Mutations in a minibinder against an oomycete C2 domain-containing protein

The target was a C2 domain-containing protein from Oomycota, or possibly one domain of it.

Target sequence: MAKGKFLVRVVLFRCSDLLAADLDVVGGKSDPYVVFSIGSATKKSSVVTNSLNPQWAPPEKFEFEVADWESEFIVVHVYDYDRFSHDDLIGSAVIPLALYTGARHCELYSYPLVLPDDLSGPGAPRSDIFLQVTLTTKDGRAVEADY

Starting binder sequence: NKKERKEAKKFLKKIFKEMVKEYFKFMKELKEKGLSKKEKKKELKKFRKALKKKKEKAQKFAKKHGKKEFAIGLAHIDNLFTLLMEMAEKEINQ

Here is the predicted structure of the unmutated complex.
């Protein structure tokens, strides 16, 4: 049996209520894409053009091998793609892998996004990202936490 | 600044682990005992208080160090709090 290795699958469905990078422009849109990182591994989604409520259809799957789940996180960055300059970060999340031990690995959840400093504050809208995450052993079994 | 980011990362990892541990303690109580609806709501209240203590610990850490750079980390802890409460409420209402 393989030791010290676990499998994480992230399935990206959609985001809701993203902010346009230029909040001063009413009706502004973004071209969002999502970057997932666990440790040093990084994977990117396709870009959904001209939407603040992007949907990936079909949902996009990202698989990671990890040596240890207990101290690892899924780092999520949502960017606005810009052909002519650097892409702007428009949301982020940090999700502990330990949440997916046991039988929780298949539920679609919404995860609130942290907005950049210049967008955060009282009255800021809540943006969300919708993911299914699984954490398994290499032979496909649920990872059991001993709390 | 690099040193401070590293220390914040370690602290946030610790708080994240503690919050997840509280969630599994709550889940263990729900699963291993044949609790009534009233008792499940009591356990949820205990769980919320335990998470609030962890969040306050993070807030005290940021205030003690007097730096805005911890604001992002606190936002992530707030989001984790929200996520864990949503997951716990779903379990109670099953």
């Amino acid at each position: 049996m393989a030791k010290g290795k676990f499998l994480v699958r992230v399935v990206l469905f959609r985001c809701s209520d993203l902010l346009a990078a230029d909040l001063d422009v009413v009706g502004g849109k973004s071209d969002p894409y999502v970057v997932f990182s666990i440790g040093s591994a990084t994977k990117k989604s396709s870009v959904v053009t001209n939407s603040l409520n992007p949907q990936w259809a079909p949902p996009e799957k990202f698989e990671f091998e990890v040596a240890d789940w207990e101290s690892e996180f899924i780092v999520v960055h949502v960017y606005d793609y810009d052909r002519f300059s650097h892409d702007d970060l428009i949301g982020s999340a940090v999700i502990p892998l330990a949440l997916y031990t046991g039988a929780r690995h298949c539920e679609l959840y919404s995860y609130p996004l942290v907005l950049p400093d210049d967008l955060s504050g009282p009255g800021a809208p809540r943006s969300d990202i919708f993911l299914q995450v699984t954490l398994t052993t290499k032979d496909g079994r649920a990872v059991e936490a001993d709390y | 600044n690099k040193k401070e980011r590293k220390e914040a990362k370690k602290f946030l990892k610790k708080i994240f682990k503690e919050m997840v541990k509280e969630y599994f303690k709550f889940m263990k109580e729900l699963k291993e005992k044949g609790l009534s609806k009233k008792e499940k709501k009591k356990e949820l209240k205990k769980f919320r208080k335990a998470l609030k203590k962890k969040k306050e610990k993070a807030q005290k850490f940021a205030k003690k160090h007097g730096k805005k750079e911890f604001a992002i980390g606190l936002a992530h802890i707030d989001n984790l709090f929200t996520l864990l409460m949503e997951m716990a409420e779903k379990e109670i209402n099953q």

All structures and outcomes described here come from computation, not from measurement.

Trial 1 made F16D and V20R in helix 1 of the binder, and the result scored far below the starting design. Phe16 had rested against the target's Phe73, Val94 and Pro96, and Val20 against its Pro96 and Ala98. The mutant could not be placed on the target with confidence. Charged side chains are costly to bury against a nonpolar surface, which probably explains the loss, though the two mutations could not be judged separately. Neither was kept.

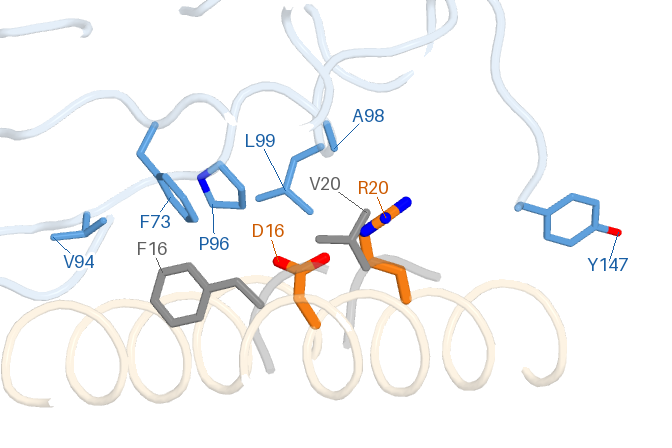
F16D and V20R near the target's Phe73, Val94, Pro96 and Ala98, with old side chains in gray, new ones in orange and target residues in blue. Dashes in these pictures mark polar contacts in a single prediction; the description keeps to bonds found in a majority of the models.

Trial 2 made M27D, also in helix 1, and scored about level with the starting design. Neither methionine nor aspartate made a lasting contact with the target, so the added charge apparently had little to gain or disturb there. The binder kept Met27.

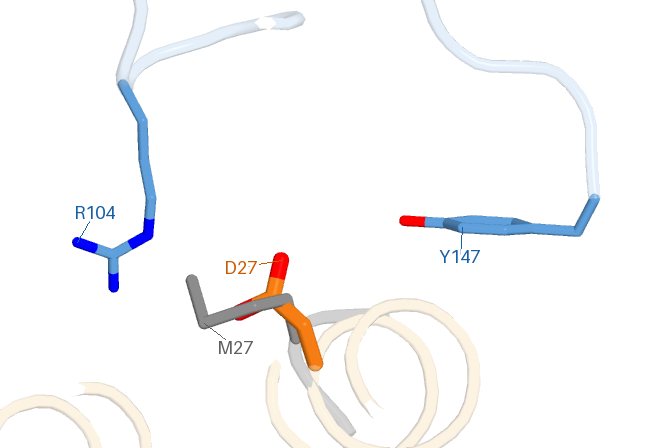
M27D, shown with the target's Arg104 and Tyr147.

Trial 3 paired V20L in helix 1 with L80K in helix 3, and this design was predicted to bind far worse. The binder's Val20 and Leu80 had both touched the target's Pro96, and with both replaced no reliable model of the complex emerged. Lysine may have brought a charge into a hydrophobic contact, leucine may have been too bulky, or both. The starting design remained the running best.

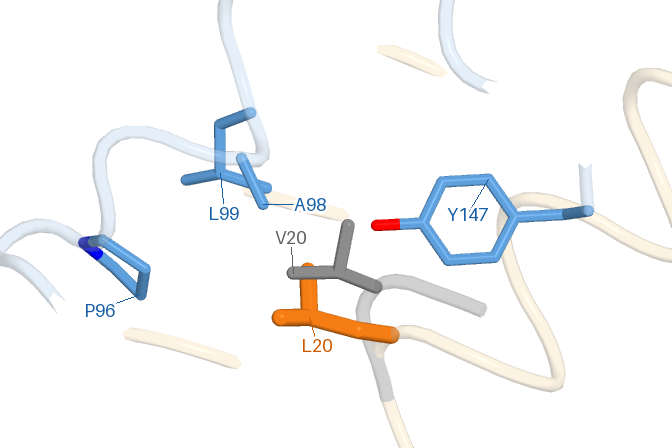
V20L, shown with the target's Pro96, Ala98, Leu99 and Tyr147.

Trial 4 combined L80I and L83E in helix 3, with no real change in predicted binding. Ile80 still lay against the target's Pro96. Glu83 gave up the leucine's contact with the target's Tyr111, instead touching Leu99 and forming a salt bridge with Arg104. Meanwhile the binder's Phe16 lost the target's Pro96, and its Asn79 lost a hydrogen bond to the backbone of the target's Pro112. Gains and losses may have cancelled, and the pair was dropped.

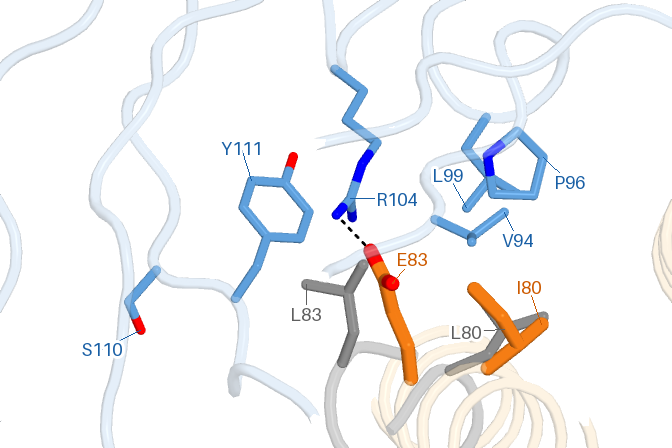
L80I and L83E, shown with the target's Pro96, Leu99, Arg104 and Tyr111.

Trial 5 made F16L in helix 1 and A71L in helix 3, giving a design expected to be a stronger binder. Leu16 kept the hydrophobic contacts with the target's Phe73 and Val94 but no longer reached Pro96. Binder position 71 had no consistent target contact as either alanine or leucine. The contacts did not explain the gain, and neither mutation could be credited alone. Both were carried forward in the new running best.

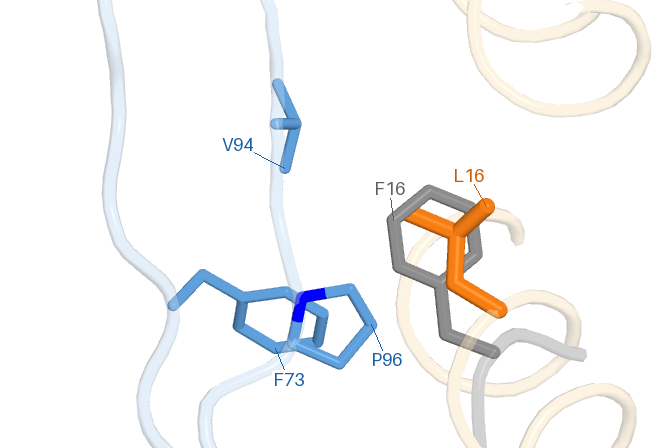
F16L, shown with the target's Phe73, Val94 and Pro96.

Trial 6 made L16H and A75D, and scored about the same as the running best. His16 still touched the target's Phe73 but not Val94, and Asp75, in helix 3, lost the alanine's contact with the target's Val114. The binder also shifted. Its Tyr23 picked up the target's Leu99, while its Asn79 hydrogen-bonded to the target's Ser92 and touched Ala93. In exchange, the binder's Lys13 left the target's Phe73, and its Val20 left Ala98 and Leu99. The new arrangement may have offset the lost packing, but neither mutation was retained.

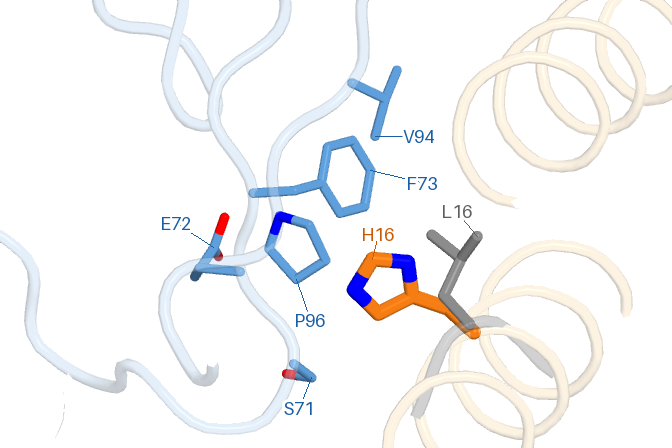
L16H near the target's Phe73, Val94 and Pro96, with the old binder laid onto the new pose.

Trial 7 combined L16F with K21F in helix 1 and was predicted to bind about as well as the running best. The restored Phe16 reached the target's Pro96 again, along with Phe73 and Val94. Phe21 settled against the target's Tyr147, where the lysine had made no stable contact in this background. The extra aromatic packing brought no net benefit, suggesting that either leucine or phenylalanine could serve at binder position 16. Leu16 and Lys21 stayed.

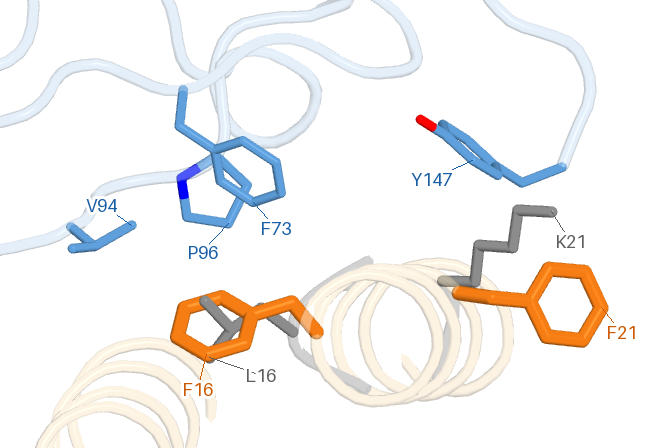
L16F and K21F, shown with the target's Phe73, Val94, Pro96 and Tyr147.

Trial 8 made L80F alone, and the design was predicted to bind far better. Leu80 had touched only the target's Pro96, whereas Phe80 spanned Pro96, at the end of a strand, and Leu99, in the helix that follows. The binder's Leu16 also gained contact with the target's Pro96. The broad, nonpolar ring probably filled space that leucine had left open, drawing both binder helices snugly around the proline. L80F joined F16L and A71L in the running best.

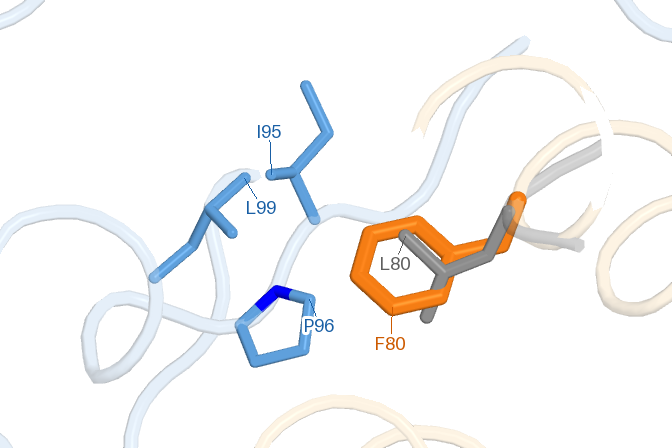
L80F, shown with the target's Ile95, Pro96 and Leu99.

Trial 9, K21S, scored on a par with the running best. In this background the binder's Lys21 lay along the target's Tyr147, and the short serine only grazed it. Since adding phenylalanine here in trial 7 had also brought no net change, this contact seemed to matter little. Lys21 was retained.

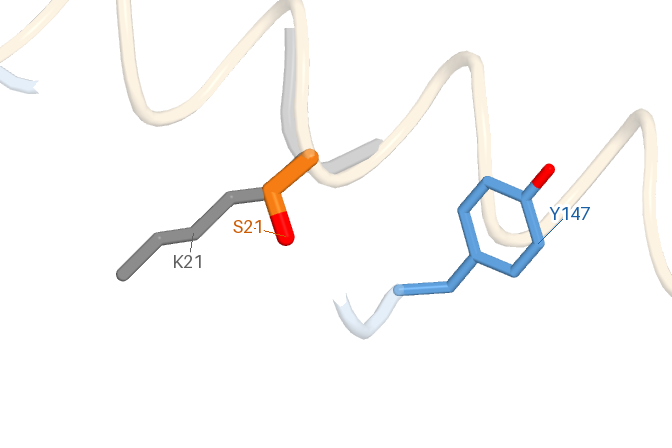
K21S, shown with the target's Tyr147.

Trial 10 made K13F in helix 1, and the design was expected to be about as strong a binder as the running best. Lys13 had leaned on the target's Phe73, and Phe13 touched both Phe73 and Val94. The hydrocarbon part of the lysine may already have supplied most of the useful packing. The mutation was not kept.

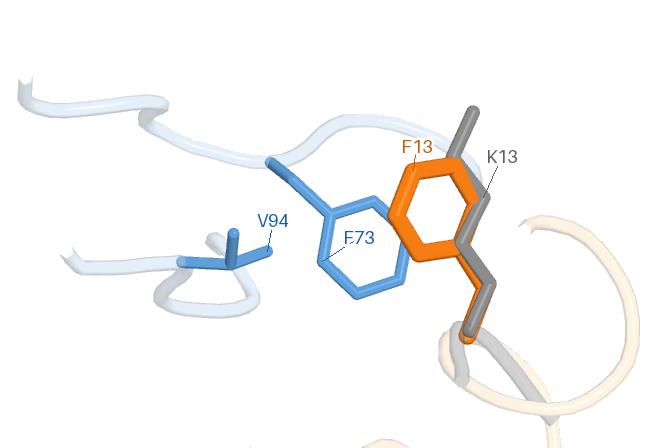
K13F, shown with the target's Phe73 and Val94.

Trial 11 paired V20E with L71V and scored far below the running best. Glu20 touched the target's Ala98 but lost Pro96, and binder position 71 still had no regular contact. The binder's Leu16 came away from the target's Pro96, and its Phe80 from Leu99, although its Lys17 gained a hydrogen bond to the backbone of the target's Glu70. A carboxylate disrupting the hydrophobic cluster was a plausible cause, but a contribution from L71V could not be excluded. Both were discarded.

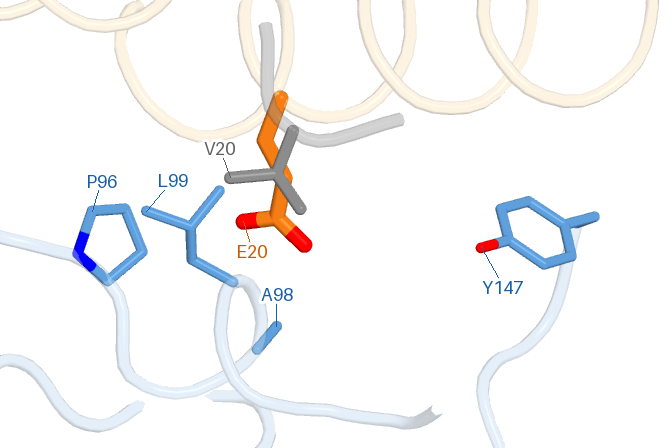
V20E, shown with the target's Pro96, Ala98 and Leu99.

Trial 12 made V20I, which was predicted to bind worse. Isoleucine, just one carbon larger than valine, kept the target's Pro96 and Ala98 and also reached Leu99. However, the binder's Phe80 lost its own contact with that leucine. The larger side chain seemed to compete with the ring for the same space, so even a conservative hydrophobic swap could upset the fit. Val20 stayed.

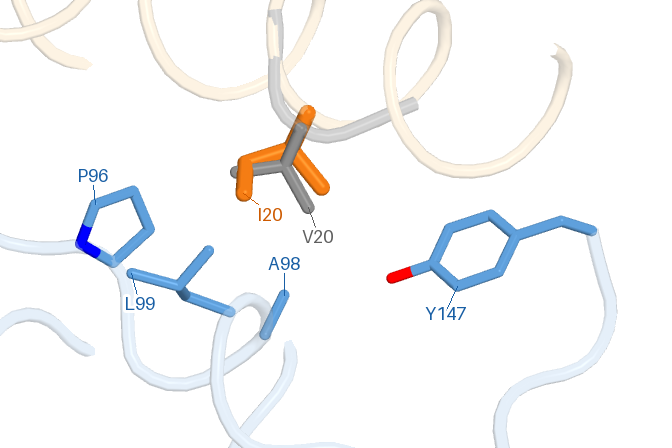
V20I, shown with the target's Pro96, Ala98 and Leu99.

Trial 13, A75E, left predicted binding essentially unchanged. Like the alanine, Glu75 touched the target's Val114, which lies in a loop, but it also brought its negative charge near the target's Asp117. The binder's Asn79 lost its hydrogen bond to the backbone of the target's Pro112. Neither change carried an evident cost, perhaps because a charge at this spot could remain in water. The running best kept Ala75.

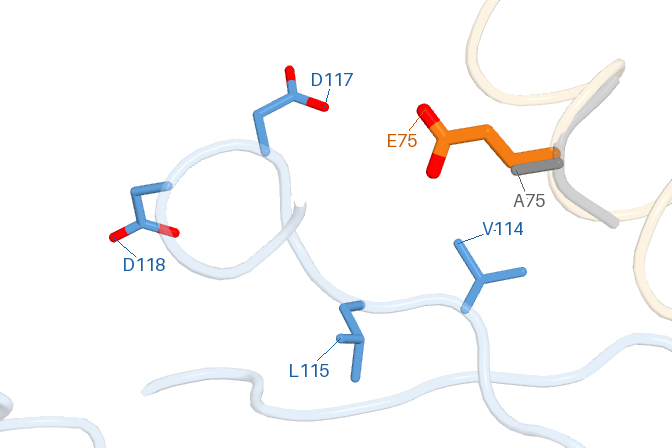
A75E, shown with the target's Val114 and Asp117.

Trial 14 reversed a charge in helix 3 with E86R and scored about even with the running best. Glu86 had formed a salt bridge with the target's Arg126. Arg86 sat near that like charge, but formed a salt bridge with the target's Asp128 and hydrogen-bonded to the side chain and backbone of its Ser110. With partners of both signs available, one set of polar contacts apparently substituted for another. Glu86 was retained.

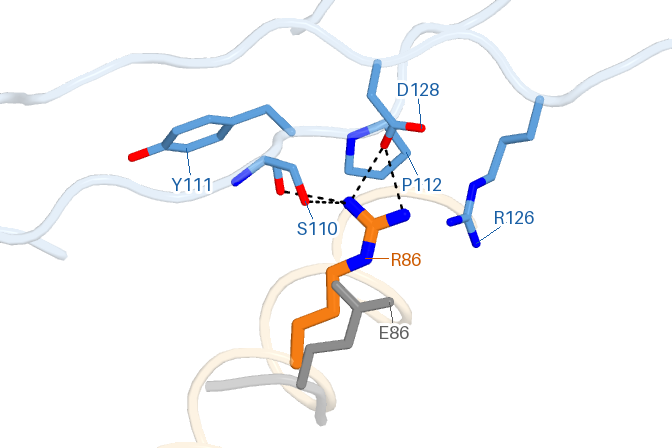
E86R, shown with the target's Ser110, Arg126 and Asp128.

Trial 15 made A75R and M87Y, both in helix 3, and the design was expected to be a weaker binder. Arg75 kept the contact with the target's Val114. Tyr87 touched the target's Leu99 and Tyr109, as the methionine had, and added Arg104, but the binder's Lys90 lost its salt bridge with the target's Glu107. The rigid ring may have fitted less well than the flexible methionine, though the loss could not be assigned to either mutation. Neither was carried forward.

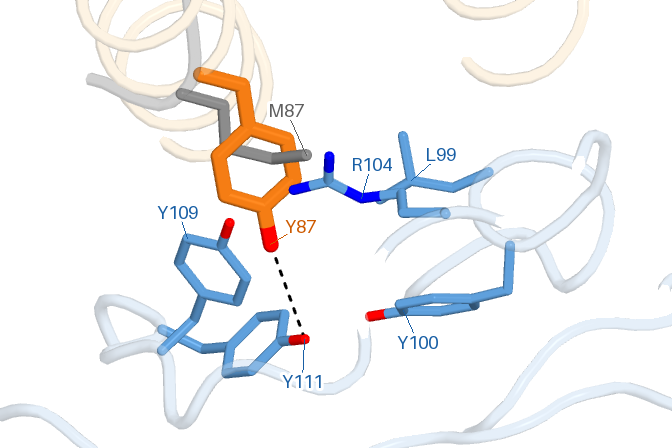
M87Y, shown with the target's Leu99, Arg104 and Tyr109.

Trial 16 combined K13Q and V20N and was predicted to bind far worse. Gln13 still touched the target's Phe73, but Asn20 lost Pro96 and only brushed Ala98 and Leu99. The binder's Leu16, Lys17 and Phe80 also lost their contacts with the target's Pro96, Phe73 and Leu99, respectively. The polar asparagine was the likelier cause, since binder position 13 had tolerated phenylalanine and this loosening resembled trial 11, but V20N was not tested alone. The running best was unchanged.

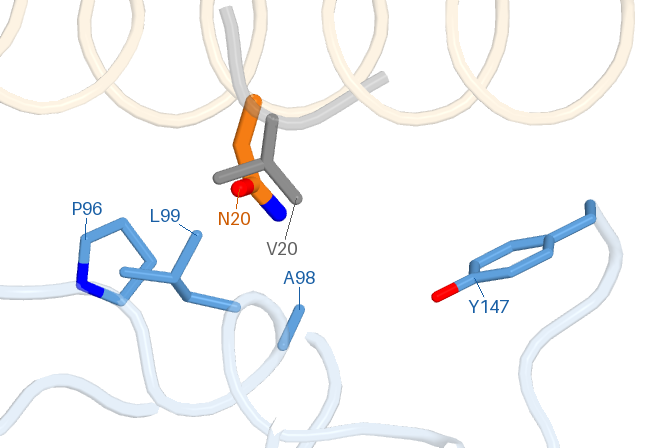
V20N, shown with the target's Pro96, Ala98 and Leu99.

Trial 17, M87V, scored below the running best. Met87 had extended to the target's Leu99 and Tyr109, whereas Val87 touched Leu108 instead. Valine is hydrophobic too, but it was probably too short to cover the same surface, and its branched shape is less suited to a helix. Together with trial 15, this suggested a preference for a long, flexible side chain. Met87 stayed.

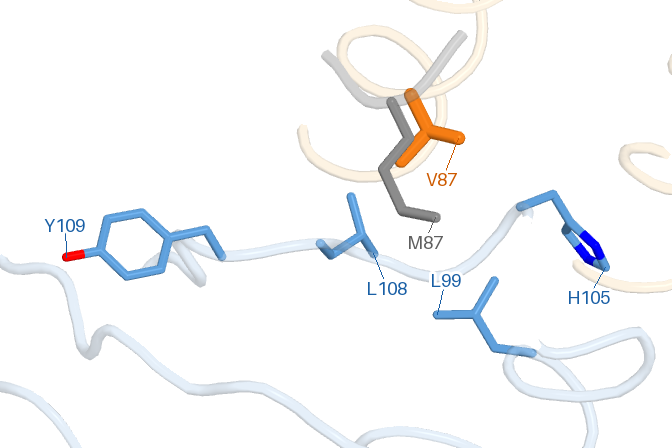
M87V, shown with the target's Leu99, Leu108 and Tyr109.

Trial 18 made K9E in helix 1 and K90E in helix 3, and predicted binding was much the same. Binder position 9 had no persistent target contact before or after. Glu90 replaced the lysine's salt bridge to the target's Glu107 with a like-charge pairing, while the binder's Glu91 gained a salt bridge with the target's Arg104. That new bridge may have compensated, or these charge pairs may simply have counted for little. Neither mutation was kept.

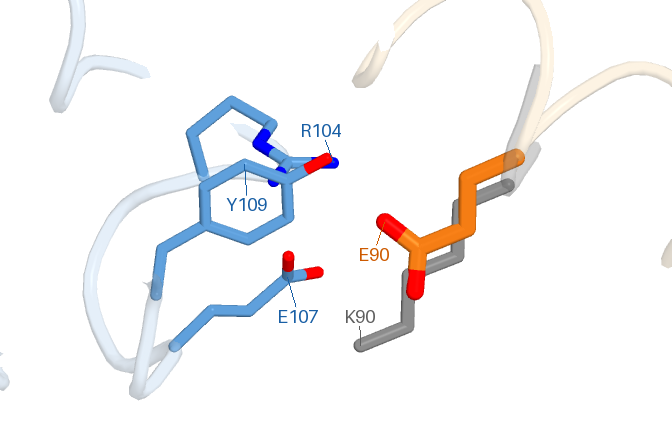
K90E, shown with the target's Arg104, Glu107 and Tyr109.

The best design overall came from trial 8 and carried F16L, A71L and L80F. Its interface was modelled with confidence, and it was predicted to bind far better than the starting design.

Final binder sequence: NKKERKEAKKFLKKILKEMVKEYFKFMKELKEKGLSKKEKKKELKKFRKALKKKKEKAQKFAKKHGKKEFLIGLAHIDNFFTLLMEMAEKEINQ

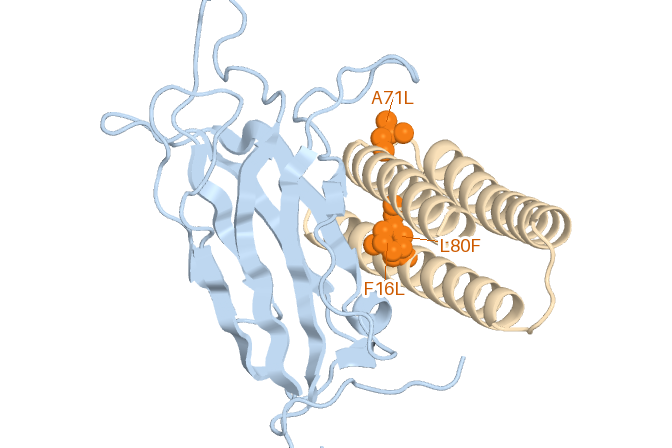
The whole final complex, with the target in pale blue, the binder in pale orange and the side chains that differ from the start as orange spheres.

For this target, the predictions favored closely fitted hydrophobic packing from binder helices 1 and 3 onto the target's Phe73, Val94, Pro96, Ala98 and Leu99. The clearest preferences were for phenylalanine at binder position 80, spanning the target's Pro96 and Leu99, and a small nonpolar valine at position 20 that left room for it. Binder position 16 accepted leucine or phenylalanine, and histidine in a shifted pose, while position 87 did best with methionine reaching the target's Leu99 and Tyr109. Leu71 was part of the best design, but its role remained unexplained. The binder's Tyr23, Phe24, His76 and Asn79 also contacted the target, but were never varied.

The predictions argued against polar, charged or larger residues at binder position 20, although only isoleucine was tested alone, and against valine at position 87. Aspartate at binder position 16, lysine at 80, and arginine at 75 with tyrosine at 87 were suspect, each having appeared only in a pair that scored lower. Changes at binder positions 13, 21, 86 and 90 could leave predicted binding level, so additional contacts or rearranged salt bridges there offered little compared with a good fit around the target's Pro96.